# Editing an antibody Fv against Neisseria meningitidis NMB0681

Target, the putative sulfur carrier protein NMB0681 from serogroup B: MNSETLDVTGLKCPLPILRAKKALAQMQQGDVLTVLATDGGAPGDFEAFCRQTGHVLLDASEQDGVFTLVVQHK

Starting Fv: VH: QVQLQESGPGLVKPSQTLSLTCSFSGFSFDKFNSIVGWIRQPSGKGLEWLAHISGKGSTDYNPSLKSRLTISKDTSKNQVSLKITSVTAADTAVYFCAHKDWLSPERNYWGQGTLVTVSS VL: DIQMTQSTSSLSASVGDRVTITCRASQSIDDDLNWYQQKPGKAVKLLIYYASRLQSGVPSRFSGSGSGTDYTLTISSLQQEDFATYFCQQSYNQPLTFGQGTKLEIK

Predicted structure:
Amino acid sequence: MNSETLDVTGLKCPLPILRAKKALAQMQQGDVLTVLATDGGAPGDFEAFCRQTGHVLLDASEQDGVFTLVVQHK
Amino acid sequence: QVQLQESGPGLVKPSQTLSLTCSFSGFSFDKFNSIVGWIRQPSGKGLEWLAHISGKGSTDYNPSLKSRLTISKDTSKNQVSLKITSVTAADTAVYFCAHKDWLSPERNYWGQGTLVTVSS
Amino acid sequence: DIQMTQSTSSLSASVGDRVTITCRASQSIDDDLNWYQQKPGKAVKLLIYYASRLQSGVPSRFSGSGSGTDYTLTISSLQQEDFATYFCQQSYNQPLTFGQGTKLEIK
């Protein structure tokens, strides 16, 4: 089970999701992608993206304006 | 079928506010993955992206123009609007609206464009 | 901002010719590259997305290739309806930016 980090800080909707989608397409079931984002809509967008695609949003947190979104590949 | 139609004033005087409306059909704009945006093309020149808004109201603007742009939506009317304040001759262009779906990138549709001329 | 450069602004060709239009990005864009066709008074039409994927309804004579910073649109056998202006556009970073266009004219 692999873990990767994707830094999409500074990017705005829809780019954080598009980069995450591309990264996840190169990963296997159960692999974990940790996404760092600063777009205020990112937590909601990732919740909807995971619901739509079947990926699992394991965690969503924020520190100092940076969201950490932990996505597990379906 | 997806259709988008731009409407605007045709002629605007310098320093005034340019208001544009995109009326569309054939897709659901209330989805988080739906985007409608504005692109312009001055005569004989290239295309310039201006702004977009998502079905959930998330907005982004071209930073070179950000202080003069406002994008908004009216989901009940299937409309997206763009305002450009303090226009000059440099804002003379054909203005296009376009829809894309960022979960299905092949869904990328444009209107025919509307010419706006800024002149005294 | 990522600059997109189409080095040829106008290109003359005949029906049946193989035509190649190039597009260069000022930095790597990881295949986030679209090709569009523009005819006067008509809606802009998506031809190619993700650098090489052909849009539904677009004839198979159109193809896209390239990677990194260098991308190419090819029309394998030019038809009368293909005379238009062609733009590349990157979707890797905001602001989204376009090449200046290549006008394809009948010889």

The site comprised a target loop, Leu11 to Pro14, and helical residues from Leu15 to Lys22 and Gly41 to Gln52. It offered nonpolar side chains such as Pro14, Ile17, Leu18 and Phe49 alongside charged Lys12, Arg19, Lys21, Lys22 and Asp45.

All structures and binding outcomes here were computed, and none was measured experimentally. Antibody residues are marked heavy or light and numbered sequentially along each chain; unmarked residues are the target's. Each trial was compared with the template, the best design up to that point.

## Trial 1: heavy Phe32Met

Heavy Phe32Met, in CDR-H1, was predicted to be harmless but no improvement, and was not kept. The phenylalanine had rested against target Ala48, Phe49 and Gln52, whereas methionine lay against Gly44 and Asp45. The flexible chain may have traded one patch of the helix for a comparable one.

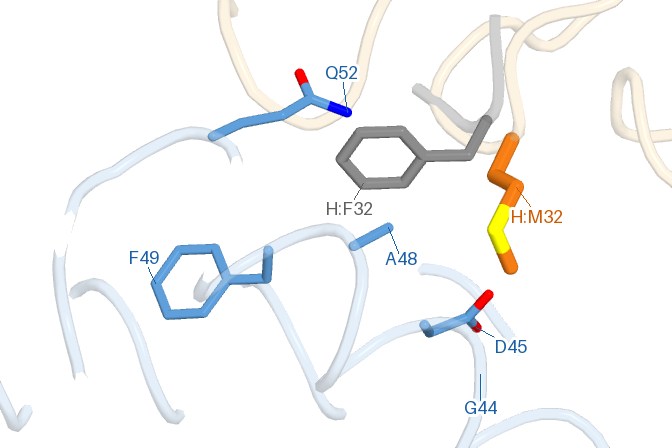
Heavy Phe32Met is shown with the old side chain gray, the new one orange, and target Gly44, Asp45, Ala48, Phe49 and Gln52 blue. These views use one predicted model apiece and draw its polar contacts as dashes; the description keeps to bonds found in a majority of the models.

## Trial 2: light Gln94Tyr

With light Gln94Tyr, in CDR-L3, the Fv was predicted to bind more weakly, so the template stayed. Glutamine had hydrogen-bonded to the target Lys12 backbone and touched Lys12 and Leu15. Tyrosine met only Pro14, and heavy His52 and heavy Ser58 lost their contacts with Cys13. The rigid ring probably fitted this loop less well than a slender amide.

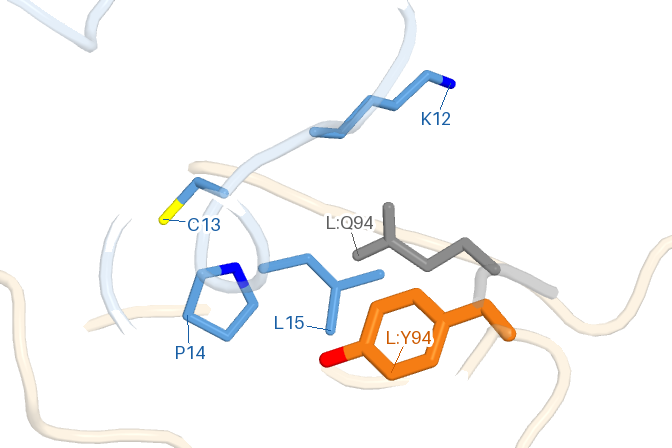
Light Gln94Tyr is shown with target Lys12, Cys13, Pro14 and Leu15.

## Trial 3: heavy Asp60Tyr and light Gln94Asp

Heavy Asp60Tyr, in CDR-H2, together with light Gln94Asp was predicted to be very harmful and was discarded. Both original residues had touched target Lys12. The edited Fv could not be placed reliably on the target, so its contacts were unknown, and neither edit could be blamed alone.

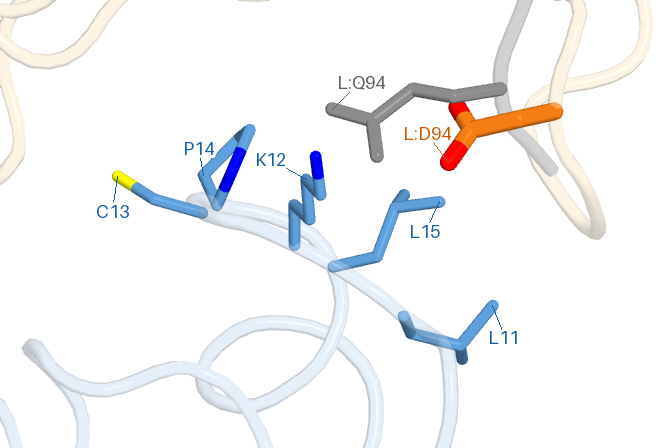
Light Gln94Asp appears beside target residues Leu11 to Leu15.

## Trial 4: light Asn93Val and light Gln94Leu

Predicted binding was far weaker with light Asn93Val and light Gln94Leu, and both were dropped. The two CDR-L3 amides had hydrogen-bonded to target Arg19 and the Lys12 backbone, respectively. Nonpolar side chains cannot make such bonds, which may explain the loss, although the new complex was too uncertain to interpret.

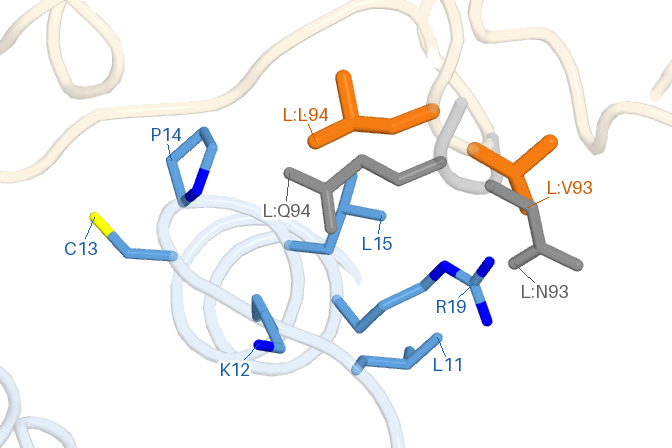
Light Asn93Val and light Gln94Leu are drawn with target Leu11 to Leu15 and Arg19.

## Trial 5: light Tyr92Gln and light Gln94Met

An Fv carrying light Tyr92Gln and light Gln94Met was predicted to bind much more weakly and was set aside. Light Tyr92 had lain against target Arg19 and bonded to it through its own backbone. No dependable binding geometry emerged. Removing the ring, the neighbouring amide of light Gln94, or both could have been responsible.

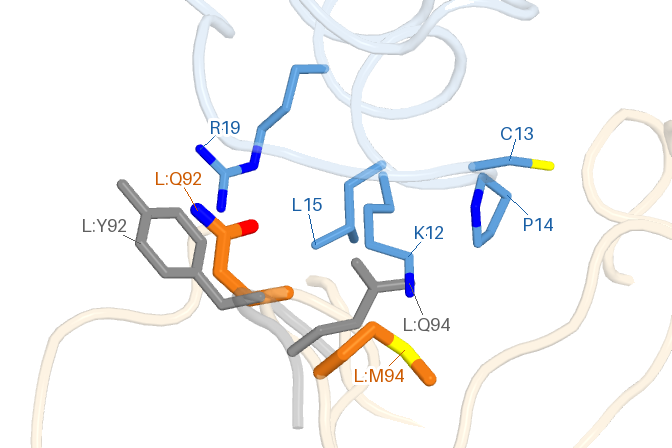
Light Tyr92Gln and light Gln94Met are shown with target Lys12 to Leu15 and Arg19.

## Trial 6: heavy His52Leu and heavy Ser58Trp

The CDR-H2 pair heavy His52Leu and heavy Ser58Trp was predicted to be harmful and was not adopted. Histidine had hydrogen-bonded to the target Cys13 backbone, while leucine found no lasting partner. Tryptophan kept serine's contact with Cys13 and reached Gly41, but heavy Ile35 left Pro14 and heavy Asp60 left Lys12. Together the edits seemed to unsettle the fit around the loop.

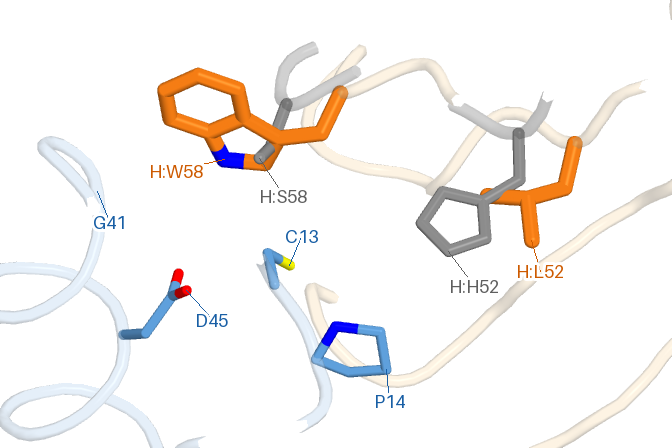
Heavy His52Leu and heavy Ser58Trp appear with target Cys13, Pro14, Gly41 and Asp45.

## Trial 7: heavy Pro105Leu

Heavy Pro105Leu, in CDR-H3, was predicted to be helpful and entered the template. Proline had grazed target Lys21, and leucine only brushed Leu18, while light Tyr50 gained contact with Lys22. With so little direct contact, the benefit may have come from freeing the backbone from proline's ring.

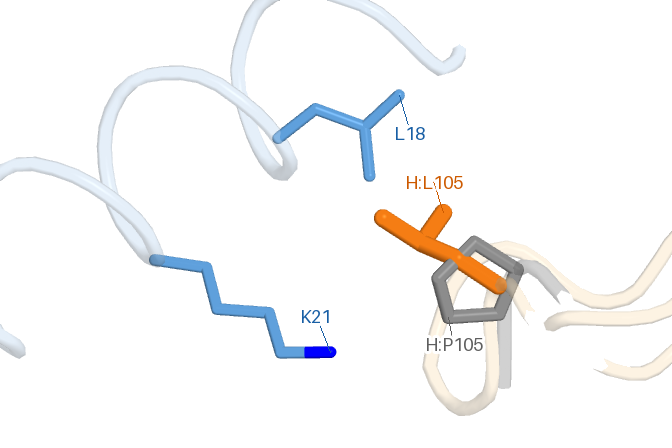
Heavy Pro105Leu is drawn with target Leu18 and Lys21.

## Trial 8: heavy Ser58Ala

Heavy Ser58Ala left predicted binding about the same, and the template kept serine. Both side chains touched target Cys13, suggesting that the hydroxyl added little there.

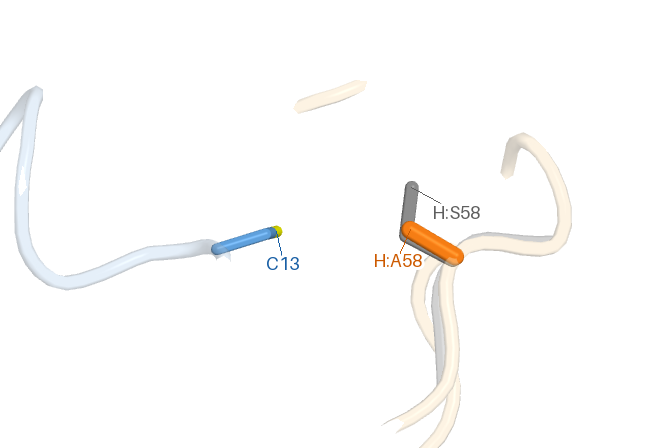
Heavy Ser58Ala is shown beside target Cys13.

## Trial 9: heavy Ser54Leu and heavy Trp102Phe

With heavy Ser54Leu in CDR-H2 and heavy Trp102Phe in CDR-H3, the Fv was predicted to bind more tightly and became the template. Leucine settled against target Cys13, which serine had hardly reached. Phenylalanine retained tryptophan's contacts with Pro14, Ile17 and Leu18, and heavy Phe32 exchanged Gln52 for Ile17 and Asp45. A closer nonpolar fit was plausible, but this trial could not divide the credit.

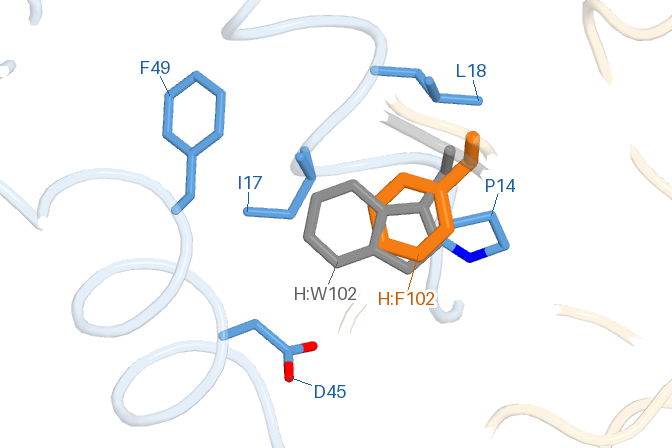
Heavy Trp102Phe appears with target Pro14, Ile17, Leu18, Asp45 and Phe49.

## Trial 10: heavy Thr59Ile

Heavy Thr59Ile, in CDR-H2, was predicted to be neutral and was not carried forward. Neither side chain engaged the target consistently, which probably made the change in polarity unimportant.

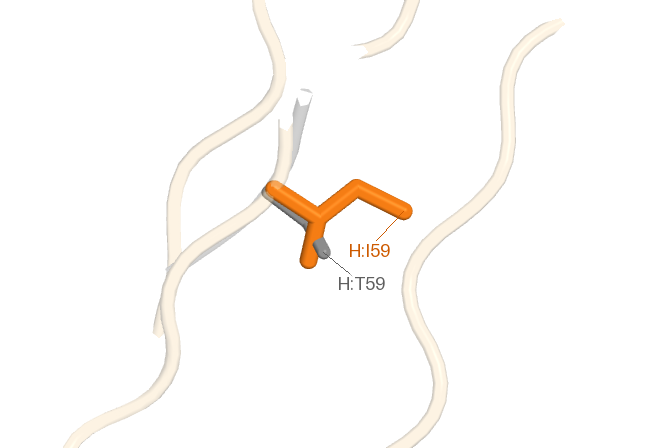
Heavy Thr59Ile is shown with no target residue near enough to draw.

## Trial 11: heavy Asn33Gly

Slightly tighter binding was predicted for heavy Asn33Gly, in CDR-H1, and the edit joined the template. Asparagine had only skimmed target Gln52, glycine made no stable contact, and heavy Phe32 lost Ile17. These contacts did not explain the small gain.

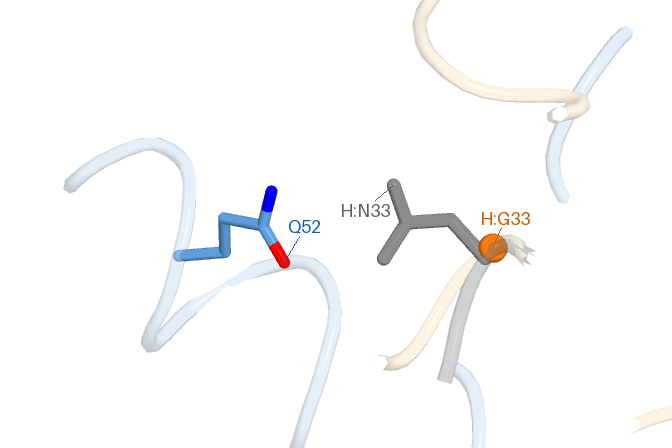
Heavy Asn33Gly is drawn beside target Gln52.

## Trial 12: light Ser91Thr

Light Ser91Thr, in CDR-L3, was predicted to make no real difference and was left out. Either residue made only marginal contact with target Leu15. Heavy His52 lost its bond to Cys13, and heavy Asp60 lost the salt bridge it had by then formed with Lys12, so neither interaction appeared essential.

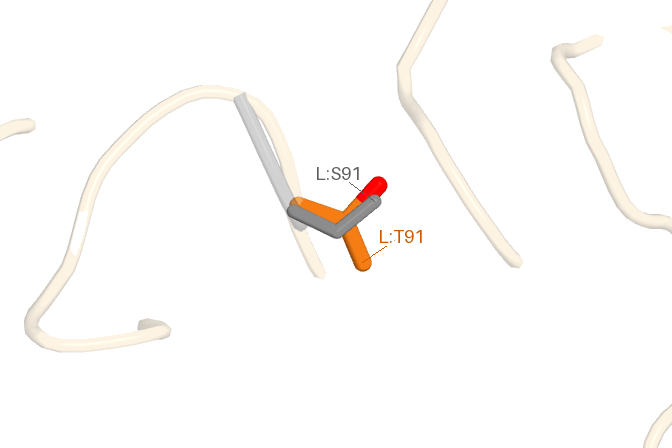
Light Ser91Thr appears without target residues, none being close enough to draw.

## Trial 13: heavy Asp60Asn

Heavy Asp60Asn was predicted to be harmless, with no gain to change the template. Asparagine still touched target Lys12 but gave up the salt bridge. It hydrogen-bonded to the Cys13 backbone, as did light Gln94, while heavy His52 ceased to. The polar contacts around the loop seemed able to substitute for one another.

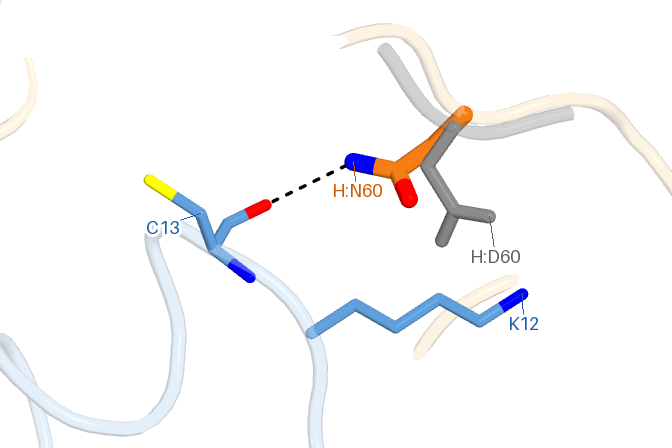
Heavy Asp60Asn is shown with target Lys12 and Cys13.

## Trial 14: heavy Phe102Trp

The reversion heavy Phe102Trp was predicted to weaken binding, so phenylalanine stayed. Tryptophan kept target Pro14 and Ile17, lost Leu18, and added Cys13 and Asp45. Meanwhile heavy Ile35, heavy His52 and heavy Asp60 lost contacts with Pro14, Cys13 and Lys12, respectively. The larger ring may have displaced its neighbours. This isolated a preference for phenylalanine in this template.

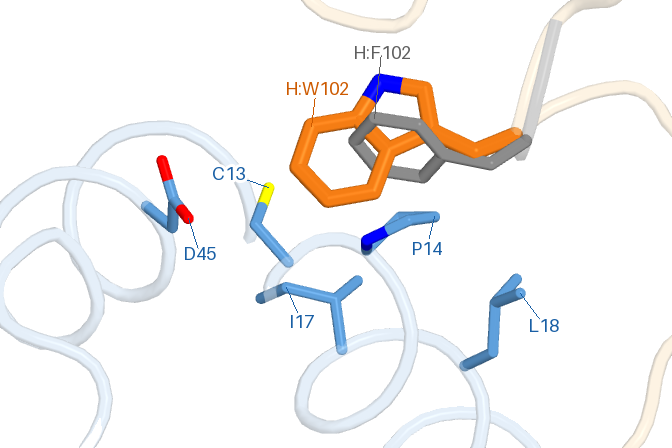
Heavy Phe102Trp is drawn with target Cys13, Pro14, Ile17, Leu18 and Asp45.

## Trial 15: heavy Ile35Leu

Predicted binding held steady with heavy Ile35Leu, in CDR-H1, and the edit was not retained. Both isomers sat against target Pro14, and heavy Phe32 regained Ile17. Either branching pattern apparently suited the nonpolar proline ring.

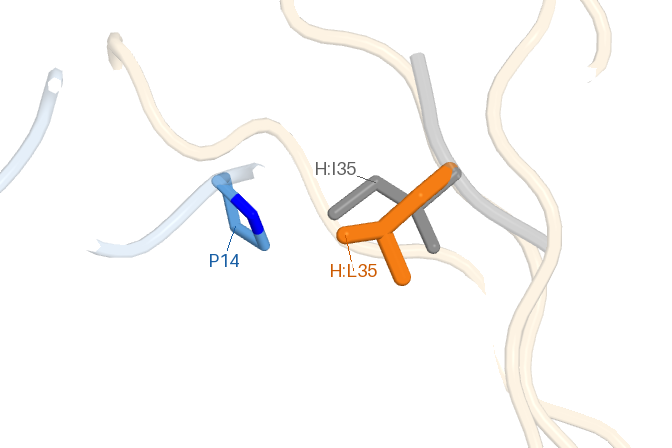
Heavy Ile35Leu appears beside target Pro14.

## Trial 16: heavy His52Phe and heavy Phe102Trp

Combining heavy His52Phe with heavy Phe102Trp was predicted to be very harmful, and the template stood. Heavy Phe52 leaned on target Pro14 instead of bonding to the Cys13 backbone, and tryptophan added contacts with Cys13 and Asp45. Heavy Ile35 lost Pro14, and heavy Leu54 lost Cys13. The drop exceeded that for tryptophan alone, suggesting that a second enlarged ring worsened the crowding.

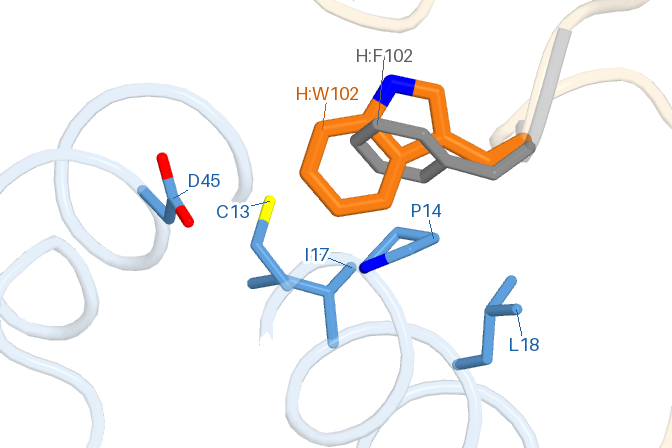
Heavy Phe102Trp is shown among target Cys13, Pro14, Ile17, Leu18 and Asp45.

## Trial 17: heavy Lys56Ser

The Fv with heavy Lys56Ser, in CDR-H2, was predicted to bind more weakly and was rejected. Lysine had formed a salt bridge with target Asp45, whereas the short, uncharged serine had no regular partner. Heavy Asp60 also lost its hold on Lys12, but that had been tolerated in trial 12, making the Asp45 bridge the likelier cause.

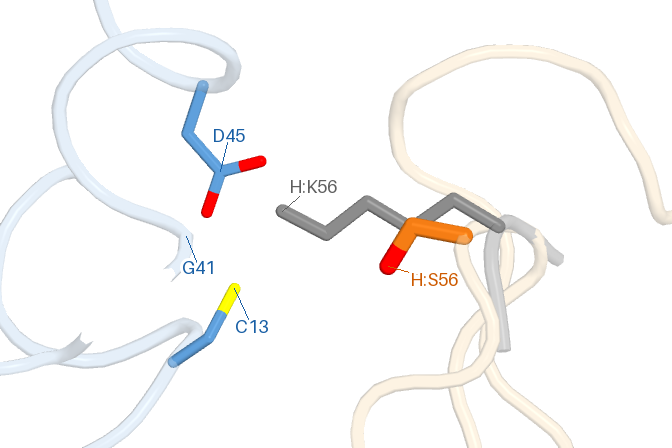
Heavy Lys56Ser is drawn with target Cys13, Gly41 and Asp45.

## Trial 18: heavy Phe102Tyr

Heavy Phe102Tyr was predicted to be harmful and was not kept. Tyrosine touched target Pro14, Ile17 and Leu18 as phenylalanine had, but heavy Ile35 lost Pro14 and heavy His52 lost its bond to Cys13. Like tryptophan, tyrosine adds size and a polar group, either of which may have suited this nonpolar patch poorly.

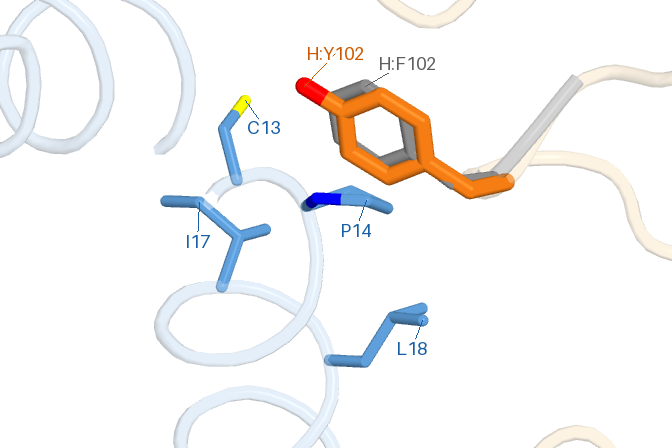
Heavy Phe102Tyr appears with target Cys13, Pro14, Ile17 and Leu18.

## Final design: heavy Asn33Gly, Ser54Leu, Trp102Phe and Pro105Leu

The best design was the template left by trial 11, which was predicted to bind far more tightly than the starting Fv. Its interface was modelled with confidence, and its light chain was unchanged.

Final Fv: VH: QVQLQESGPGLVKPSQTLSLTCSFSGFSFDKFGSIVGWIRQPSGKGLEWLAHILGKGSTDYNPSLKSRLTISKDTSKNQVSLKITSVTAADTAVYFCAHKDFLSLERNYWGQGTLVTVSS VL: DIQMTQSTSSLSASVGDRVTITCRASQSIDDDLNWYQQKPGKAVKLLIYYASRLQSGVPSRFSGSGSGTDYTLTISSLQQEDFATYFCQQSYNQPLTFGQGTKLEIK

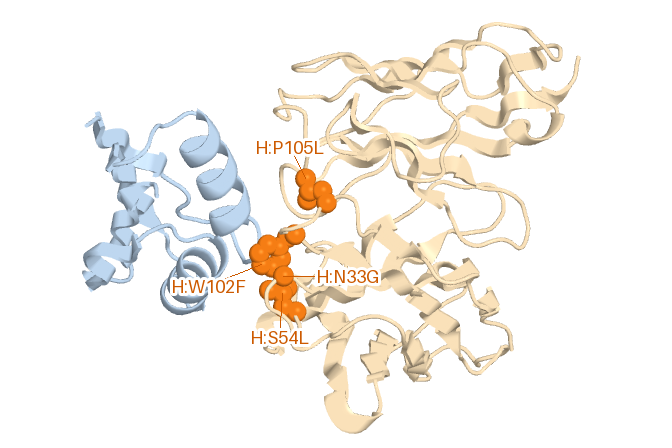
The whole final complex is shown with the target pale blue, the Fv pale orange, and side chains that differ from the start as orange spheres.

## What the target wanted from a binder

On the nonpolar patch of Pro14, Ile17 and Leu18, the predictions favored phenylalanine at heavy 102 over tryptophan or tyrosine, with isoleucine or leucine at heavy 35 against Pro14. Heavy Phe32 and heavy Leu103 covered Phe49, though methionine was tolerated at heavy 32. Leucine at heavy 105 and, slightly, glycine at heavy 33 were favored despite little direct contact. Heavy Leu54 covered Cys13 but was never tested alone.

Among polar positions, the predictions favored lysine at heavy 56, opposite Asp45, and glutamine at light 94, although the latter finally retained only its Leu15 contact. Heavy 60 accepted aspartate or asparagine, and heavy 58 serine or alanine. Light Asp30 and light Asp32 paired with Lys22 and were never edited. Light Tyr92 and light Asn93 held Arg19, and heavy His52 held the Cys13 backbone; these were replaced only in unfavorable double edits, so their individual worth remained uncertain.

The predictions argued against replacing light Gln94, removing the lysine at heavy 56, or enlarging the rings near Cys13 and Pro14. A bulkier side chain could touch more of the target and still weaken predicted binding, apparently by costing its neighbours their contacts.